# Nanobody design against an Emticicia LytTR-type domain

Target, an HTH LytTR-type domain-containing protein from Emticicia: MNNETLLHIGGRLKIAPKNIRLLKADINYTEVHLDDGRTIISSITLGILEKRLQEFSFFRPNRSVVINLDYVVGFEESSAQIKMENNEIFKISCRRAKHFYDISKPKISGTFMIER

Starting nanobody (VHH): QVQLQESGGGLVAAGGSLRLSCAASGNISSLRIMGWYRQAPGKERELVASIYRYGNTYYADSVKGRFTISRDNAKNTVYLAMASLKPEDTAVYYCAASDRGLFRAWTYPGSPFDYWGQGTQVTVSS

This is the structural model for those sequences.
Amino acid sequence: MNNETLLHIGGRLKIAPKNIRLLKADINYTEVHLDDGRTIISSITLGILEKRLQEFSFFRPNRSVVINLDYVVGFEESSAQIKMENNEIFKISCRRAKHFYDISKPKISGTFMIER
Amino acid sequence: QVQLQESGGGLVAAGGSLRLSCAASGNISSLRIMGWYRQAPGKERELVASIYRYGNTYYADSVKGRFTISRDNAKNTVYLAMASLKPEDTAVYYCAASDRGLFRAWTYPGSPFDYWGQGTQVTVSS
Repeated sequence: MNNETLLHIGGRLKIAPKNIRLLKADINYTEVHLDDGRTIISSITLGILEKRLQEFSFFRPNRSVVINLDYVVGFEESSAQIKMENNEIFKISCRRAKHFYDISKPKISGTFMIER
Repeated sequence: QVQLQESGGGLVAAGGSLRLSCAASGNISSLRIMGWYRQAPGKERELVASIYRYGNTYYADSVKGRFTISRDNAKNTVYLAMASLKPEDTAVYYCAASDRGLFRAWTYPGSPFDYWGQGTQVTVSS
């Protein structure tokens, strides 16, 4: 499986965006969480990495996290909650929820069951 | 590069059950989601159920409680168990799959599914 575009994450490291599950800001660095469970540390800020990912299906629900929409399995509109493949849940603000709806496919299920 | 082959369709009386299977072959290492669409004569194709590789599911309201989707990742096969079948369930059922999730940006033109089967007929008689 080839990916033509790689994301530069500092230290000469390059990662295919499809393998990134989410990015989390920490005080002095960004954690890059991978599909295989590893976390890579980048000195590049979350905002800069978000911009580098703007051609890919990533979304920033809050100041601390950028998520890969390929890993989203559900969205609950009334609570503005996004559910990831590993059952992590991220809440988004009302103003960012409208943006999420606008950038998602119109036929996305508007309701999902919170993990049981 | 990915081929999907449906099986298990047929004719069944109302109230009966059927189990559809769809086996994926080819370059399948990255399939994230598999699912079933159906299309009745004169109607638009509709998503019936889908399942992500780690088990998260979606069901259309019209089939909730009657249909169950499941997935065997070792065999790269998805199943649709259909119970309490109604004449309204009569349709061609299509297997679909994608390397990508369904919540991607609207810049994706056309169907969110990359791969499609040939379809299998399900007919529910009264």

The site combined a strand carrying target residues V73, G74 and F75, helical segments bearing D70, Y71, F100 and I108, and loops presenting D35, S57 and E85. It offered a hydrophobic patch with acidic groups nearby, and the starting nanobody reached it with all three CDRs. Residues are numbered sequentially along each chain, not by an antibody scheme.

All structures and outcomes here were computed, and no binding was measured. Each round mutated the best design so far and was compared with it.

## The acidic rim and the hydrophobic patch

Round 1 combined R32N in CDR1 with A105L and P112Y in CDR3, and scored far below the starting design. Binder R32 had formed a salt bridge with target E85, hydrogen-bonded to the backbone of D70 and lain against D70 and Y71. A short, neutral asparagine could hardly do all of this. Binder A105 had made a backbone hydrogen bond to target S57, while P112 had no lasting contact. The variant had no reliable pose, and the three effects could not be separated.

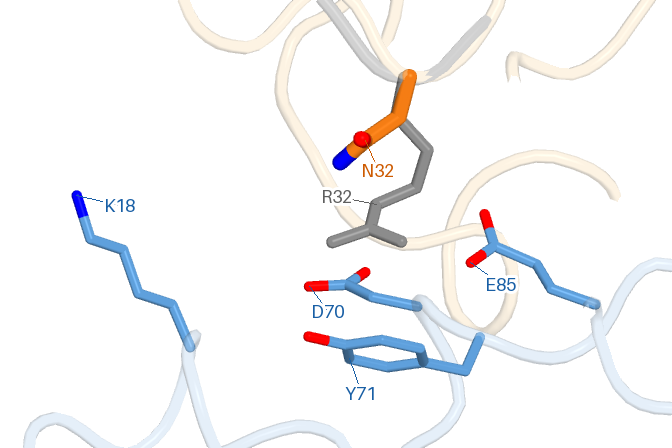
R32N near target D70, Y71 and E85, with the variant laid onto the earlier pose, the old side chain gray, the new one orange and target residues blue. These views use one predicted model apiece and draw its polar contacts as dashes; the text counts only contacts that most of the models share.

Round 2, with N56R and Y58I in CDR2 and F103L in CDR3, also scored far below the start. Binder F103 had rested on target V72, V73, G74, F75, F100 and I108, a surface that leucine would cover less fully. Binder N56 had touched target V73, and Y58 had no regular partner. Losing the ring was a plausible cause, but the variant could not be placed with confidence.

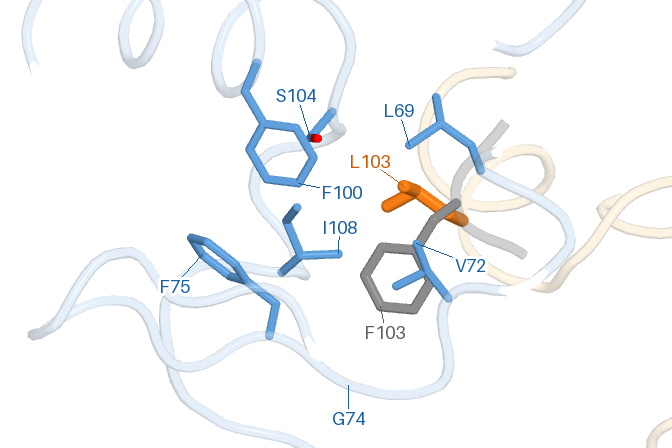
F103L among target V72, F75, F100 and I108.

In round 3, R32H, Y52M and N56E together scored below the start. Binder Y52, in CDR2, had leaned on target V73 and hydrogen-bonded to the backbone of V72, a bond for which methionine has no hydroxyl. Histidine lacked the reach and dependable charge of R32, and glutamate put a charge where N56 had met V73. No trustworthy pose emerged to show which mattered.

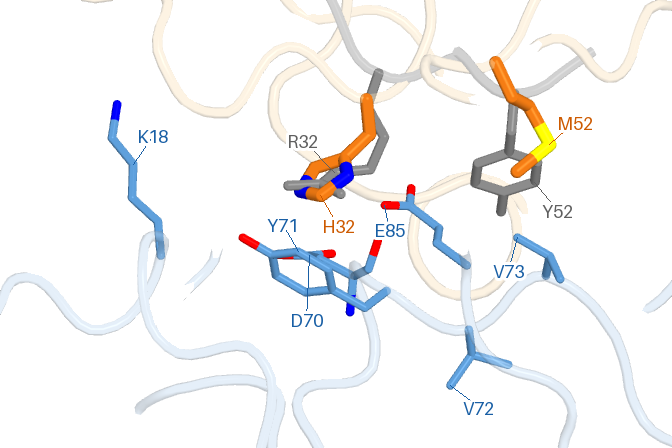
R32H and Y52M beside target D70, Y71, V72, V73 and E85.

## CDR3 around target D70 and F75

G101T alone, in round 4, scored far below the start and left the pose uncertain. Binder G101 had hydrogen-bonded to target D70 through its backbone. Threonine can make backbone bonds too, so the likelier problem was that its branched side chain crowded the site or restricted a turn that glycine allowed.

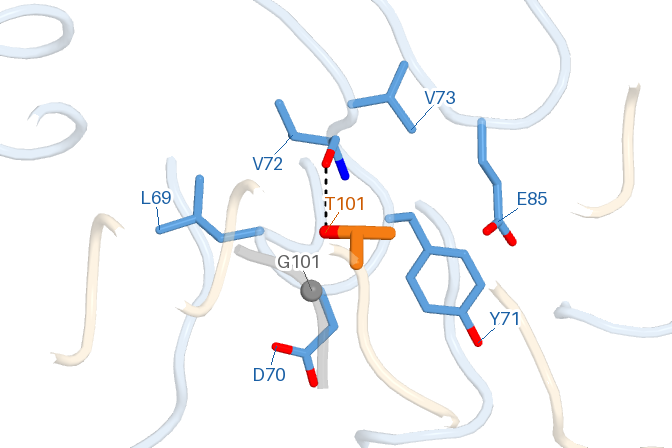
G101T near target L69, D70, Y71 and V72.

Round 5 tried F103I, which scored far below the start. No convincing complex replaced the one in which the binder's ring had spanned target V72 through F75, F100 and I108. Isoleucine is also hydrophobic, so the patch seemed to need the size and flat shape of phenylalanine as well.

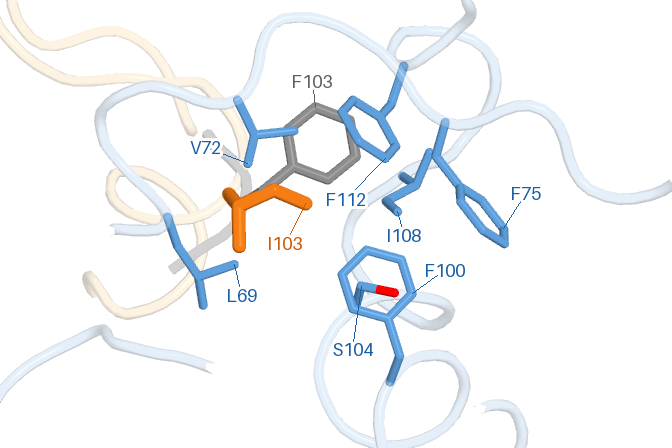
F103I facing target V72, F75, F100 and I108.

With R100K in round 6, the design again scored far below the start and had no settled pose. Binder R100 had lain against target D70, formed a salt bridge with it and hydrogen-bonded to S57. Lysine kept the charge, but its single amino group probably could not serve both partners as arginine's broad guanidinium group had.

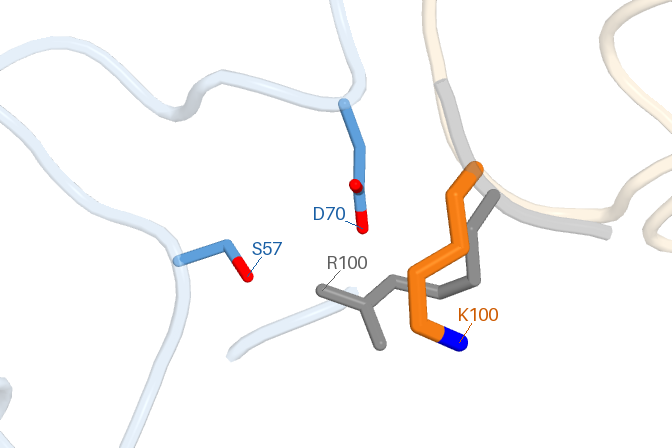
R100K with target S57 and D70.

## CDR1 and CDR2 around target E85

Round 7 made R32Y and scored far below the start, without a dependable pose. Tyrosine could in principle pack against target Y71 and donate a hydrogen bond, but it could not replace the salt bridge to E85. Bulk and polarity were apparently not enough.

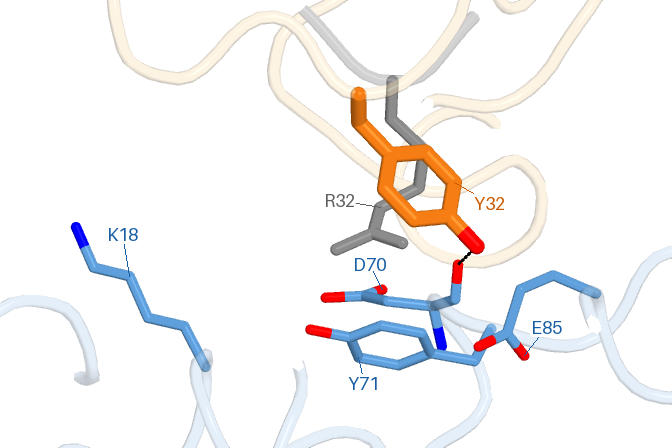
R32Y next to target D70, Y71 and E85.

R32Q, N56L and R100G, in round 8, scored far below the start. The variant had lost both binder arginines that contacted target D70, along with their salt bridges to E85 and D70. Leucine might have suited target V73, where N56 had rested, but with the pose unresolved its contribution was unknown.

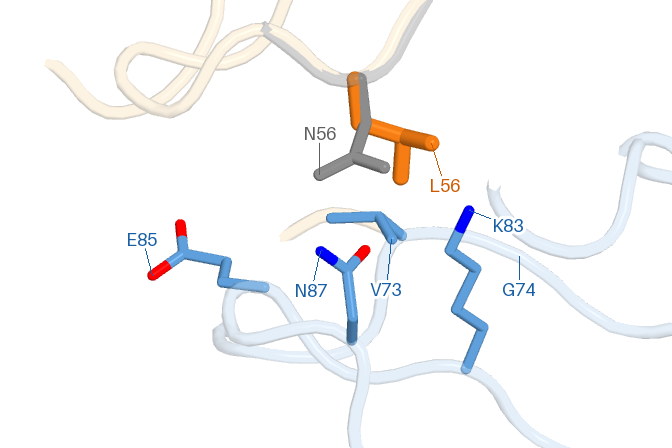
N56L near target V73, K83 and E85, with the variant laid onto the earlier pose.

Round 9 tested R32N by itself, and it scored far below the start, again with no reliable placement. This mutation was therefore enough to account for round 1, leaving A105L and P112Y unjudged. Together with the tyrosine result, it suggested that binder position 32 needed a long, positive side chain to link target D70 and E85.

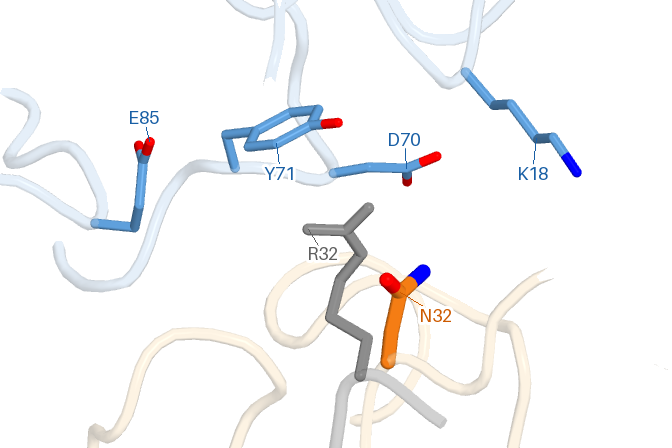
R32N beside target D70, Y71 and E85.

Round 10 paired R53N in CDR2 with G101H and W106H in CDR3, and scored far below the start. Binder R53 had formed salt bridges with target D35 and E85, which asparagine could not keep. Histidine added bulk at G101, where threonine had already fared badly, and W106 had only grazed target P106. The prediction gave no clear pose and could not single out a cause.

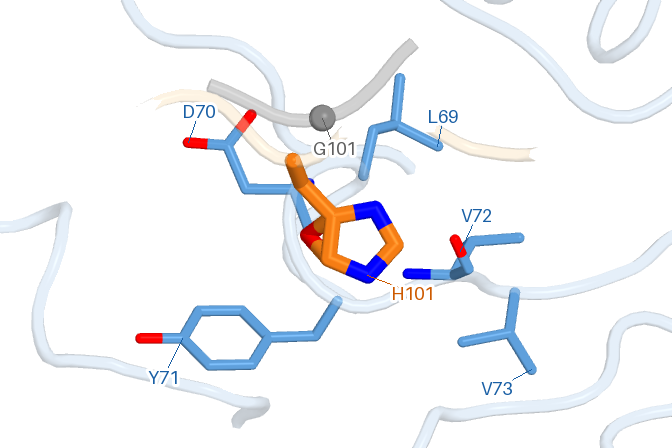
G101H near target L69, D70, Y71 and V72.

## Target K83 and the surface around L69

In round 11, N56D, W106V and F113W scored above the start, and this variant became the best design so far. Binder D56 kept the contact with target V73 and added a salt bridge to K83, gaining a charge with little change in shape. Binder V106 settled against target L69 and I103, a hydrophobic surface the larger tryptophan had not engaged. W113, in CDR3, made no lasting target contact, like the phenylalanine before it.

The pose also shifted. Binder A105 came to lie against target K107, both A105 and Y108 made backbone hydrogen bonds to that lysine, and the bond from G101 to target D70 was lost. The gain belonged to the three mutations as a set, and all were carried forward.

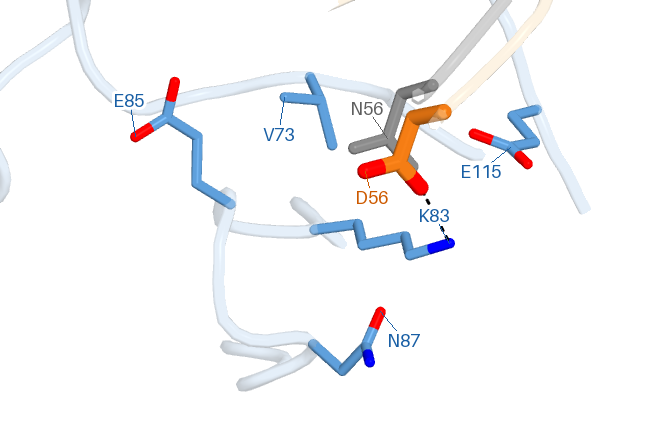
N56D with target V73, K83 and E85.

V106E, in round 12, scored below the round 11 design. The binder's glutamate still touched target I103 but no longer L69. The pose moved, and A105 and Y108 lost their contacts with target K107. A new contact from binder F103 to target S104 and a backbone bond from A105 to S57 did not compensate. A charged group was probably a poor match for this nonpolar surface.

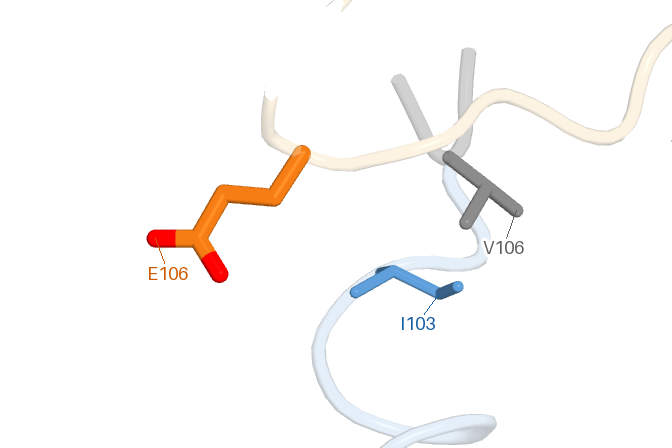
V106E beside target I103, with the old binder laid onto the new pose.

Round 13 brought D56N, Y58N and, in CDR3, T107P, and scored below the best design so far. Restoring asparagine at binder position 56 kept the contact with target V73 but removed the salt bridge to K83. N58 only brushed target V73, I114 and E115, and proline gave up the faint contacts of T107 with F56, S57 and L69. Binder A105 left target K107 for S57, and V106 left L69, although G101 regained its bond to D70. Both the missing charge and a stiffer CDR3 could have contributed.

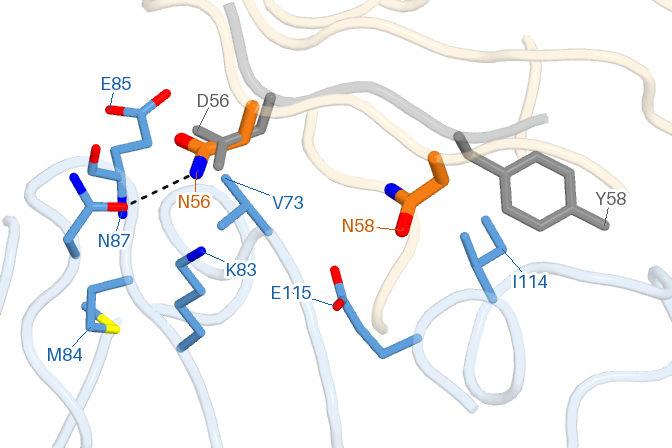
D56N and Y58N near target V73, K83, I114 and E115.

R53M with the CDR3 mutations R104T and T107Y, in round 14, scored far below the best design so far. Several contacts were new: binder T104 touched target S57 and hydrogen-bonded to D70 and its backbone, while Y107 rested on L69. The residues they replaced had only skimmed that area. Binder Y52 also reached target E85, and G101 bonded to D70 again. However, M53 lost the salt bridges to target D35 and E85, and V106 came off L69. Those losses may have outweighed the additions, though no mutation was isolated.

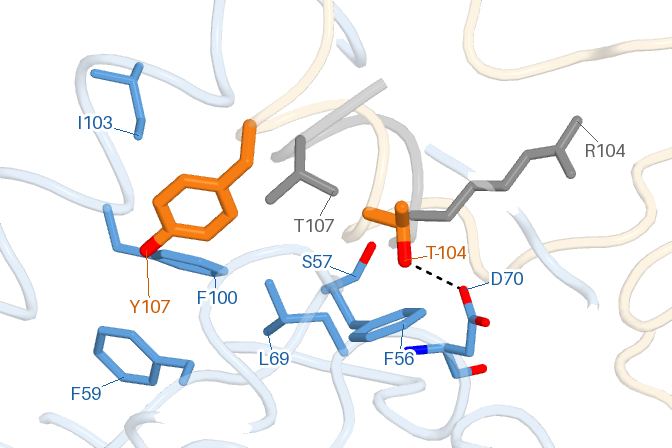
T107Y and R104T near target F56, S57, L69 and D70.

Round 15 reversed a charge with D56K and scored far below the best design so far, with no credible pose. Binder D56 had paired with target K83, so lysine removed a salt bridge and presumably set two positive groups against each other. This supported a role for the aspartate in round 11.

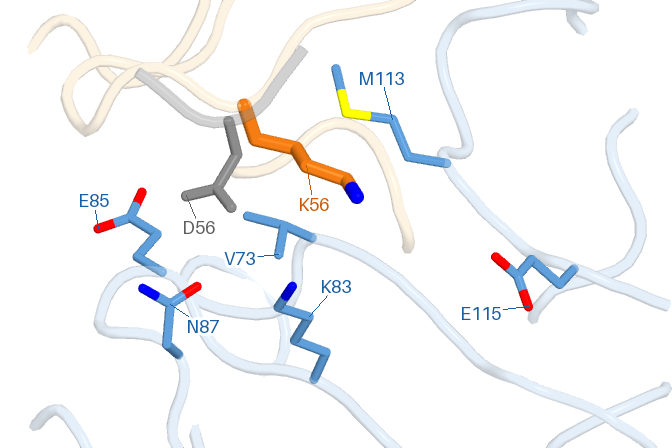
D56K near target V73, K83 and E85.

## CDR3 at target S57

Round 16 introduced Y108E in CDR3, which scored above the round 11 design and was kept. Binder Y108 had made a backbone hydrogen bond to target K107, whereas E108 hydrogen-bonded to S57. A carboxylate is a good acceptor for a serine hydroxyl, and this may have steadied the loop. Unlike the glutamate tried at position 106, this one found a polar partner.

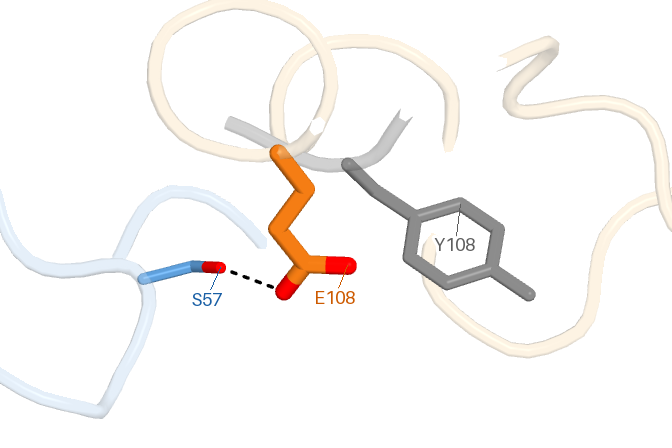
Y108E with target S57.

## What this target wants from a binder

The best design overall came from round 16 and carried N56D, W106V, Y108E and F113W. It scored far above the starting nanobody, although its predicted interface was only moderately confident.

Final nanobody: QVQLQESGGGLVAAGGSLRLSCAASGNISSLRIMGWYRQAPGKERELVASIYRYGDTYYADSVKGRFTISRDNAKNTVYLAMASLKPEDTAVYYCAASDRGLFRAVTEPGSPWDYWGQGTQVTVSS

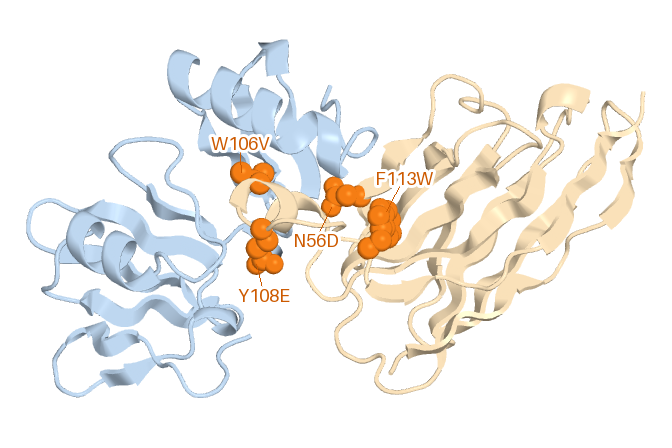
The whole final complex, with the target pale blue, the binder pale orange and the side chains that differ from the start as orange spheres.

The predictions favored a hydrophobic center built on the aromatic ring of binder F103, which covered target L69, V72 through F75, F100 and I108. Beside it they favored a small nonpolar residue at binder position 106, where valine finally met target L69, F100 and S104. Binder L102 extended the packing to target I108 and T111, while framework L47 and CDR2 Y58 touched G110.

Around that center, the predictions favored matched charges and hydrogen bonds. Binder R32 paired with target E85, R100 with D70, and D56 with K83, while T107 and E108 hydrogen-bonded to S57. Binder R53 also paired with target E85, though it was never mutated alone. Glycine was preferred at binder position 101, and the contribution of W113 remained unknown.

The changes to avoid, on this computed evidence, were replacing binder R32 or R100 (even with lysine at 100), trading F103 for an aliphatic residue, adding bulk at 101, and placing a positive charge at 56 or a negative one at 106.